Scientist: Which surface of the target, an mRNA interferase from Pseudomonadota, does this nanobody cover?

Colleague: A patch of strands and neighbouring loops, with aromatic side chains, exposed backbone and positive charges. The structures are predictions, and every effect comes from comparing modelled interfaces, not from measurement.

Scientist: The target sequence is: MKRGDIYWLDLDPTLGHEQSGFRPVVIVSATAFNLASKLPVVVPITNGGAFAERLGFAVSLKDAGLKTTGIIRCDQPRTVDIAQRHGKFIEALPESLLDEIMARVSVIFE

The starting nanobody is: DVQLVESGGGLVQPGGSLRLSCAASESNANVDWTAWYRQGPGEQRELVAVIQSNGYTFYADSVKGRFTISRDNAKNMVYLLMSNLRPEDTAVYYCNRESGGPWGQGTQVTVSS

The two are predicted to dock like this:
């Protein structure tokens, strides 16, 4: 489980405004932390929708040349046990997209 | 908000085939994926197959090699071709873009001799 890896998994159970359901997610936590903890931090990818409502925290995968499509929601980091959720590895993000995502995720903590 | 209507289910013998259809009331233009789910008697709803807007697909391990998801964007349709059906494939099948709902009525597939 490396930083920038994309998995499909079920985020349920969830409550309220939490992003729920089967969807792709991107690992944003450090690879060494993921291997040691087995509890990576991910951000969800959403199916279409209202990009404008979350300006500055969304990164579109359209035209990125990847297998995965959708909008990365950098404002919703979540710790998940990918192995116990039976997550399926799809692909890794290119480094330039990963850098863009990391810049946006870090804003939440400033 | 978009209504999805499932059809094509029925009673079939083991080893048989069915094609399920998922009709959308509106265009798929801004949709990144559509998925098929199923729920067997007394079971939780589970993911079966996904088709992404760029054409990439993936499948649950239990159906890989037997089921094929496809789409026809001109007709706003997504299909699930099920081959070599087994009794454990018996379920109500749903298509959706979000796994949290709202869910349609689904289409019953029953595999029995």
């Amino acid at each position: 489980m490396k930083r920038g890896d994309i998995y499909w998994l079920d985020l349920d159970p969830t409550l309220g405004h939490e992003q729920s359901g089967f969807r792709p997610v991107v690992i944003v936590s450090a690879t060494a932390f993921n291997l040691a903890s087995k509890l990576p931090v991910v951000v969800p990818i959403t199916n279409g929708g209202a990009f404008a409502e979350r300006l500055g925290f969304a990164v579109s995968l359209k035209d990125a040349g990847l297998k995965t499509t959708g909008i990365i929601r950098c404002d919703q980091p979540r710790t998940v046990d990918i192995a116990q959720r039976h997550g399926k590895f799809i692909e890794a993000l290119p480094e330039s997209l990963l850098d863009e995502i990391m810049a946006r995720v870090s804003v939440i903590f400033e | 908000d978009v209504q999805l209507v499932e059809s094509g289910g029925g009673l079939v013998q083991p080893g048989g085939s069915l094609r399920l259809s998922c009709a959308a009331s509106e265009s798929n233009a801004n949709v990144d994926w559509t998925a098929w789910y199923r729920q067997g008697p007394g079971e939780q709803r589970e993911l079966v197959a996904v088709i992404q807007s760029n054409g990439y697909t993936f499948y649950a391990d239990s159906v890989k090699g037997r089921f094929t998801i496809s789409r026809d964007n001109a007709k706003n349709m997504v299909y699930l071709l099920m081959s070599n059906l087994r009794p454990e494939d018996t379920a109500v099948y749903y298509c959706n873009r979000e796994s949290g709902g709202p869910w349609g009525q689904g289409t019953q597939v029953t595999v029995s001799s």

Numbering is sequential along each chain. Mutations are always in the binder, and each step is compared with the incumbent, the best design so far. What about Y56G with Y59F? Tyr56 rests against target Lys67, and the Tyr59 backbone hydrogen-bonds to target Lys88.

Colleague: Predicted binding is reduced. Gly56 hardly reaches Lys67 and Phe59 makes no consistent contact, which probably outweighs a new salt bridge from binder Asp32 to target Lys62.

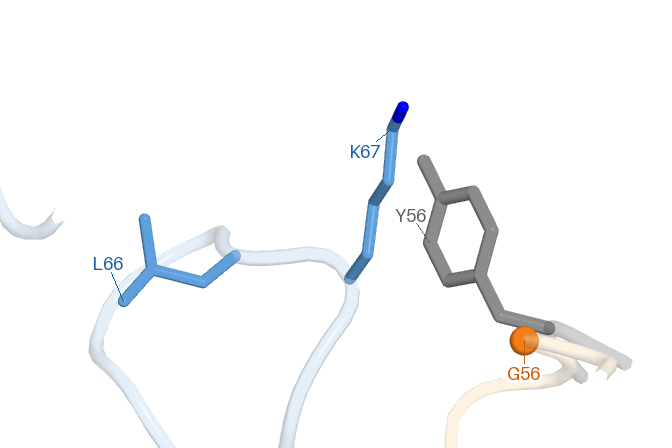
Y56G near target Leu66 and Lys67, with old side chains gray, new ones orange and target residues blue. Each close-up shows one of several predicted models, with close polar atoms joined by dashes; the discussion ignores those that don't recur across predictions.

Scientist: And W33Y with Y59R? Besides that Tyr59 bond, this involves Trp33, which lies against target Trp8, Arg23, Pro24 and Ile45 through Asn47.

Colleague: The pair is predicted to weaken binding sharply, leaving no reliable pose. Tyrosine may cover too little of that patch, though Arg59 could contribute.

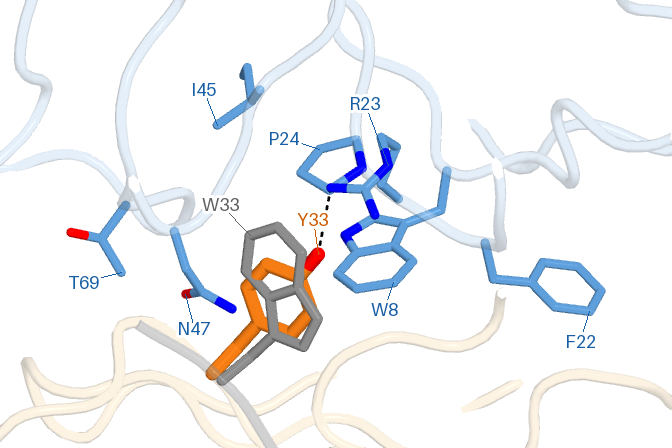
W33Y with target Trp8, Pro24 and Asn47.

Scientist: D32L and S99N? Asp32 hydrogen-bonds to target Asn47, Gly48, Thr69 and Gly70, and Ser99 to the target's Phe22 backbone.

Colleague: That underperforms in silico. Leu32 keeps touching the loops but loses the hydrogen bonds, Asn99 only grazes target Arg23, and binder Trp33 loses contacts. Those loops probably need a polar partner.

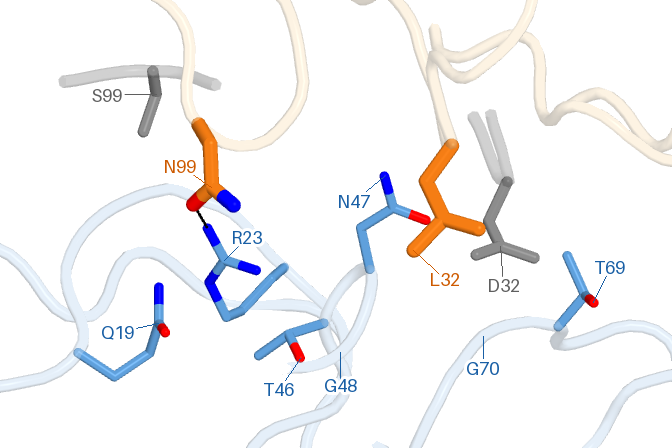
D32L and S99N with target Arg23, Asn47 and Thr69.

Scientist: W33I and S99G, changing that broadly contacting tryptophan and the serine bonded to target Phe22?

Colleague: Predicted binding is greatly reduced, and the complex is uncertain. Isoleucine lacks the flat ring and glycine the hydroxyl, and either could matter.

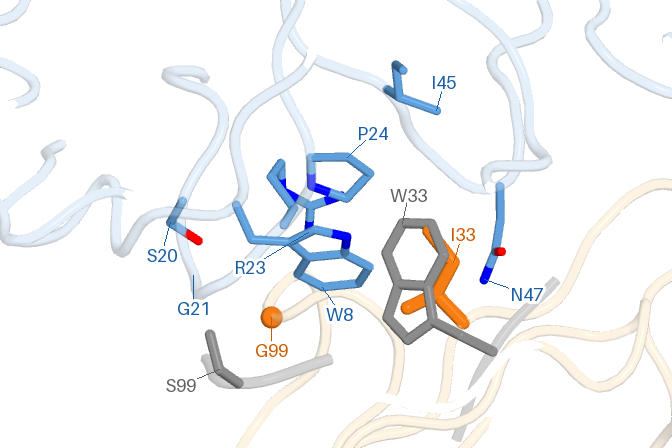
W33I and S99G with target Trp8, Gly21 and Arg23.

Scientist: Y56K and E98W? Tyr56 meets target Lys67, while Glu98 forms a salt bridge with target Arg23.

Colleague: They are predicted to impair binding severely, with no dependable placement. Lysine beside lysine may repel, and tryptophan may be too bulky near Arg23.

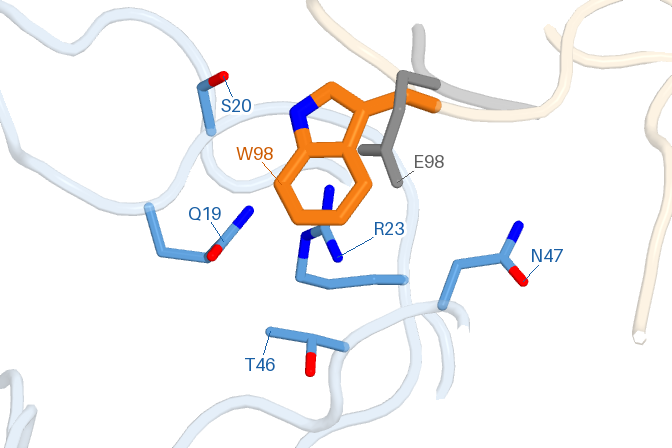
E98W laid onto the earlier design's pose, near target Arg23 and Asn47.

Scientist: N30A, N54Q and S99Y? Asn30 skims target Gly48 and Gly49, Asn54 bonds to the target's Leu66 and Lys67 backbone, and Ser99 to its Phe22.

Colleague: Predicted binding is reduced. Ala30 stays peripheral, and Tyr99 leans on target Asp12 and Gly21. Gln54 loses the backbone bonds, perhaps because it is too long.

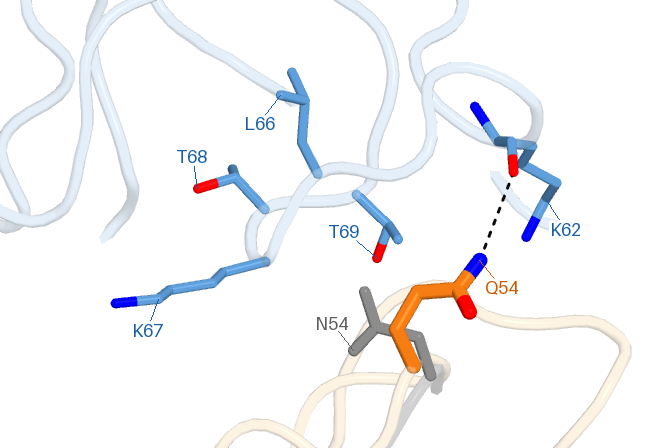
N54Q with target Leu66, Lys67 and Thr69.

Scientist: Q52F, N54S and E98D? Gln52 bonds to the target's Lys67 and Thr69 backbone, Asn54 to the same loop, and Glu98 pairs with target Arg23.

Colleague: This outperforms in silico and becomes the incumbent. Phe52 nestles against target Trp8, Pro24, Thr68 and Ile90. Ser54 keeps the Lys67 bond, Asp98 keeps the salt bridge, and binder Ser53 gains a bond to Thr69. Burying that largely nonpolar patch plausibly helps, although no mutation is isolated.

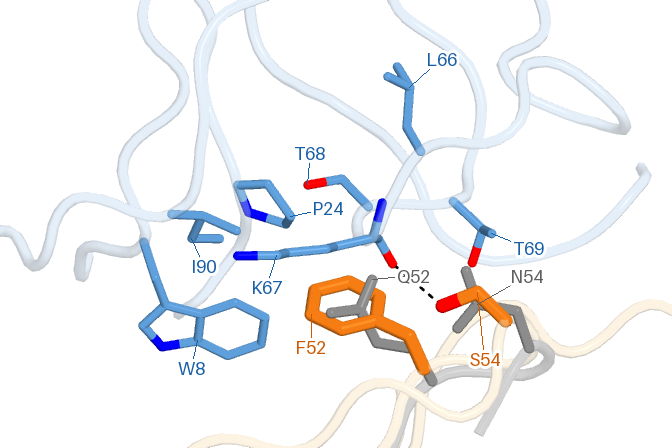
Q52F and N54S with target Trp8, Pro24, Lys67 and Ile90.

Scientist: W33Y and F52Y? Both existing rings touch target Trp8 and Pro24.

Colleague: Predicted binding is much reduced, without a trustworthy pose. Shrinking one ring while adding a hydroxyl to the other may spoil their shared packing.

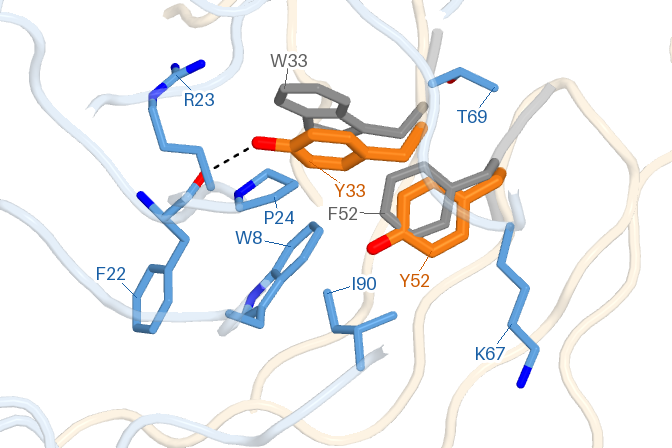
W33Y and F52Y with target Trp8, Pro24 and Ile90.

Scientist: W33Y, F52W and S99R, changing those same rings plus the serine against target Phe22?

Colleague: The combination underperforms in silico, though it docks. Tyr33 retains target Trp8, Pro24 and Asn47 but loses Arg23, Ile45 and Thr46. Trp52 trades Pro24 for Lys67 and Thr69, and Arg99 bonds to the Asn47 backbone. These additions may partly offset the smaller ring.

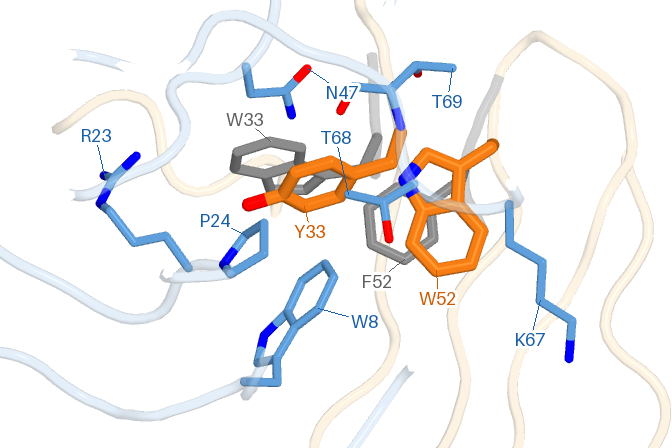
W33Y and F52W with target Trp8, Pro24 and Thr68.

Scientist: W33F, F52T and S99A? Again, these are the rings on target Trp8 and the serine at target Phe22.

Colleague: They are predicted to weaken binding greatly, and no convincing complex emerges. All three side chains shrink, probably leaving too little contact.

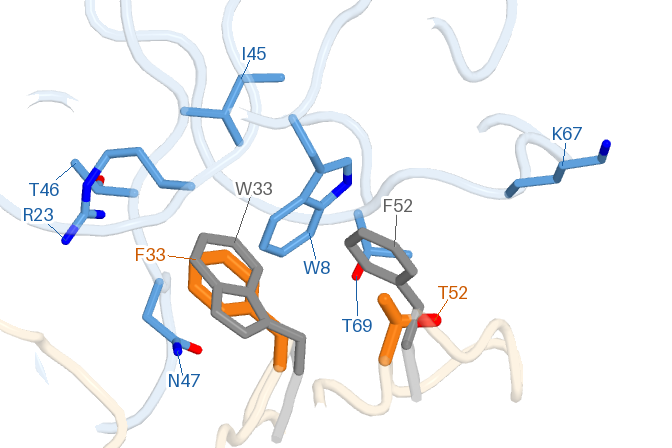
W33F and F52T with target Trp8, Ile45 and Thr69.

Scientist: D32N with W33I? Both original residues hold target Asn47, with Asp32 also bonding to Gly48, Thr69 and Gly70.

Colleague: Predicted binding is steeply reduced, with the pose unresolved. Losing tryptophan is the likelier cause, since every step replacing it has fared worse.

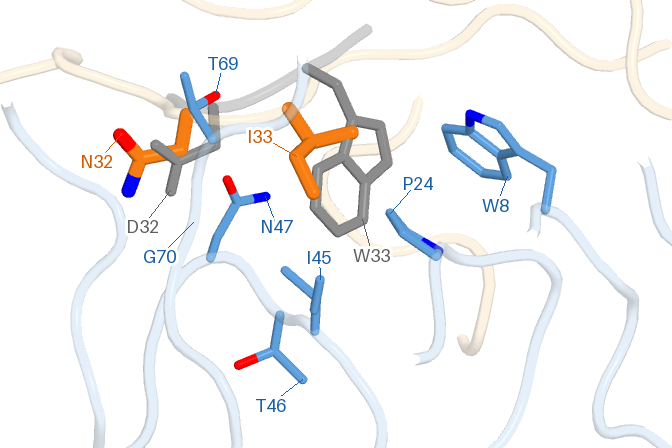
W33I and D32N with target Trp8, Asn47 and Gly70.

Scientist: F52S and S53R? Phe52 covers the patch around target Ile90, and Ser53 bonds to target Thr69.

Colleague: This underperforms badly in silico. Ser52 bonds to the target's Lys67 backbone but abandons the nonpolar patch. Arg53 brings positive charge near target Lys62. Both changes look costly.

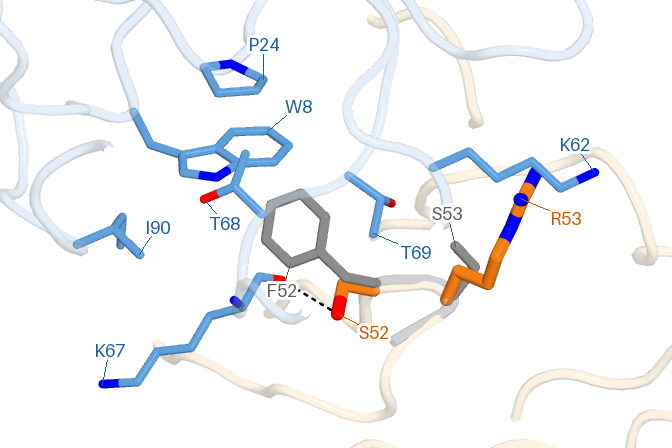
F52S and S53R with target Trp8, Lys62 and Thr69.

Scientist: D32N and S54N? Asp32 ties together the target's Asn47 and Thr69 loops, and Ser54 bonds to its Lys67 backbone.

Colleague: The pair is predicted to impair binding. Asn32 loses the Gly48 bond, and binder Phe52 slips off target Pro24. Asn54 regains its Leu66 bond, so extra hydrogen bonding there apparently doesn't compensate.

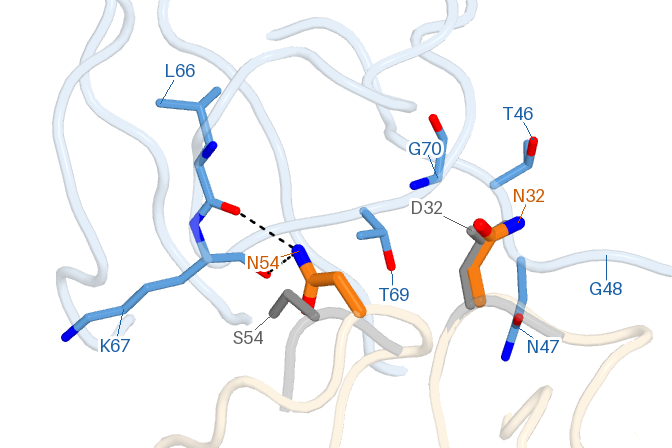
D32N and S54N with target Gly48, Leu66 and Lys67.

Scientist: D98S and S99D? Asp98 has the salt bridge to target Arg23, and Ser99 the bond to the target's Phe22 backbone.

Colleague: Predicted binding is improved, making this the incumbent. Ser98 takes over the Phe22 bond and bonds to Arg23 through its own backbone. Asp99 only brushes target Asn47, and binder Asp32 adds a bond to Thr69. The salt bridge seems dispensable, perhaps because serine fits closely along the strand.

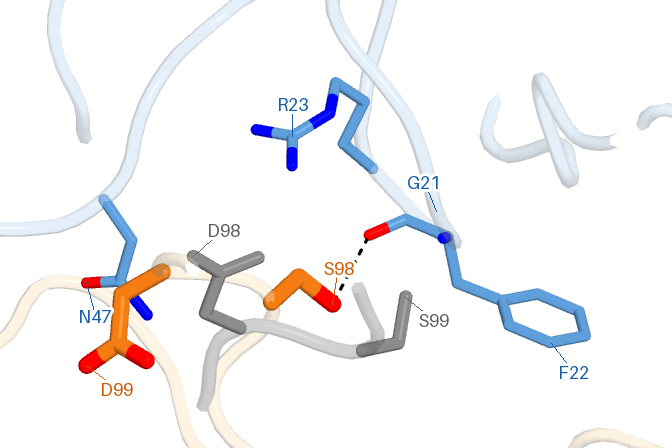
D98S and S99D with target Phe22, Arg23 and Asn47.

Scientist: S53N, Y56G and S98A? Ser53 bonds to target Thr69, Tyr56 rests on target Lys67, and Ser98 holds that strand.

Colleague: Together they underperform in silico. Asn53 bonds to Thr69 through its backbone, Gly56 scarcely touches Lys67, and Ala98 has no stable contact. Binder Phe52 also leaves target Pro24 and Ile90. These losses probably outweigh a new Asp99 salt bridge to target Arg23.

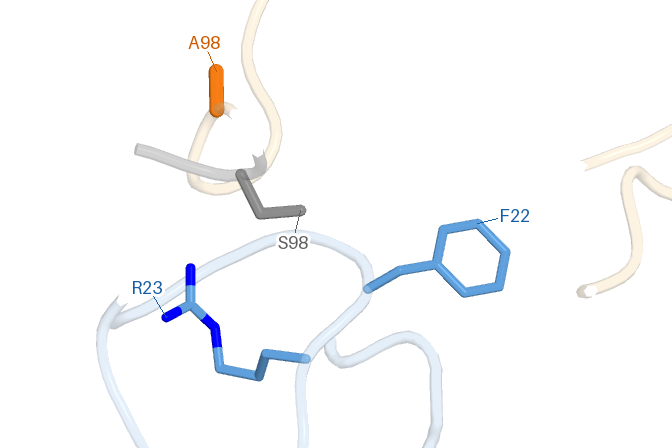
S98A with target Phe22 and Arg23.

Scientist: V50I, F58W and S98K? Val50 touches target Trp8, Phe58 touches Trp8 and Lys88, and Ser98 bonds to target Phe22 and Arg23.

Colleague: They are predicted to weaken binding markedly. Ile50 keeps Trp8, but Trp58 loses it, Lys98 finds no lasting partner, and binder Asp61 loses its salt bridge to Lys88. Crowding and repulsion from Arg23 are plausible causes.

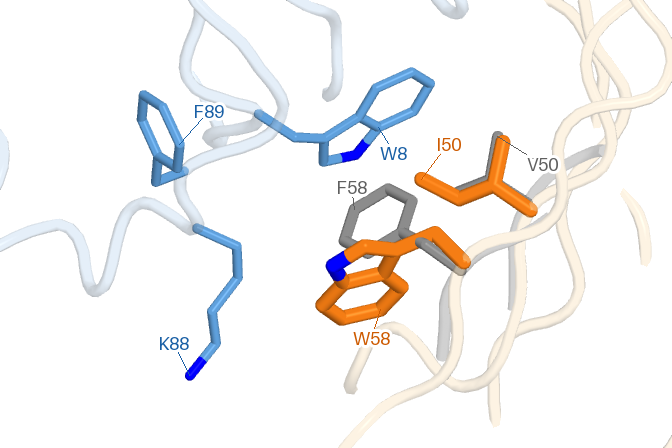
F58W and V50I with target Trp8, Lys88 and Phe89.

Scientist: Y56F and F58L? Tyr56 lies along target Lys67, and Phe58 against target Trp8 and Lys88.

Colleague: The pair is predicted to strengthen binding and becomes the incumbent. Both keep those contacts and reach target Ile90, while binder Tyr59 regains its backbone bond to Lys88. Slightly smaller, nonpolar side chains probably settle more snugly here.

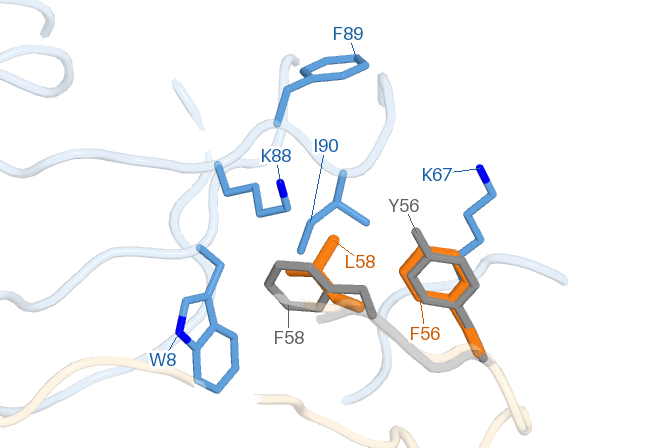
F58L and Y56F with target Trp8, Lys67 and Ile90.

Scientist: V31L, D32P and F52I? Val31 grazes target Asn47, Asp32 bonds to the target's loops, and Phe52 sits on its nonpolar patch.

Colleague: Predicted binding is drastically reduced, with no credible pose. Proline lacks a backbone NH and the carboxylate, and isoleucine removes a ring, but their effects can't be separated.

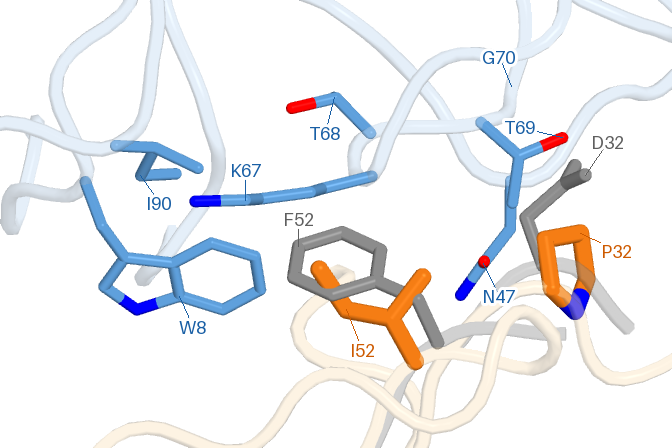
D32P and F52I with target Trp8, Asn47 and Thr69.

Scientist: Which design comes out best?

Colleague: The one carrying Q52F, N54S, Y56F, F58L, E98S and S99D, which far outperforms the start in silico and has a confidently predicted interface.

Its sequence is: DVQLVESGGGLVQPGGSLRLSCAASESNANVDWTAWYRQGPGEQRELVAVIFSSGFTLYADSVKGRFTISRDNAKNMVYLLMSNLRPEDTAVYYCNRSDGGPWGQGTQVTVSS

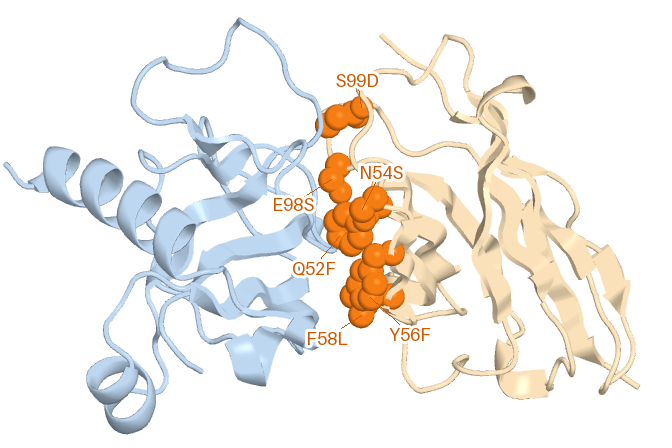
The final complex, with the target pale blue, the binder pale orange and changed side chains as orange spheres.

Scientist: So what does this target want from a binder?

Colleague: The predictions favor nonpolar cover over target Trp8, Pro24 and Ile90, supplied by binder Trp33, Phe52, Phe56 and Leu58. Around that, they favor short polar side chains: Asp32 between the target's Asn47 and Thr69 loops, Ser53 and Ser54 at its Thr69 and Lys67, and Ser98 along its Phe22 and Arg23. Binder Asp61 pairs with target Lys88.

They disfavor replacing Trp33 or Asp32, removing the ring at 52 or 56, enlarging 58, and putting positive charge near the target's lysines or Arg23. Because the mutations came in groups, each preference remains an inference.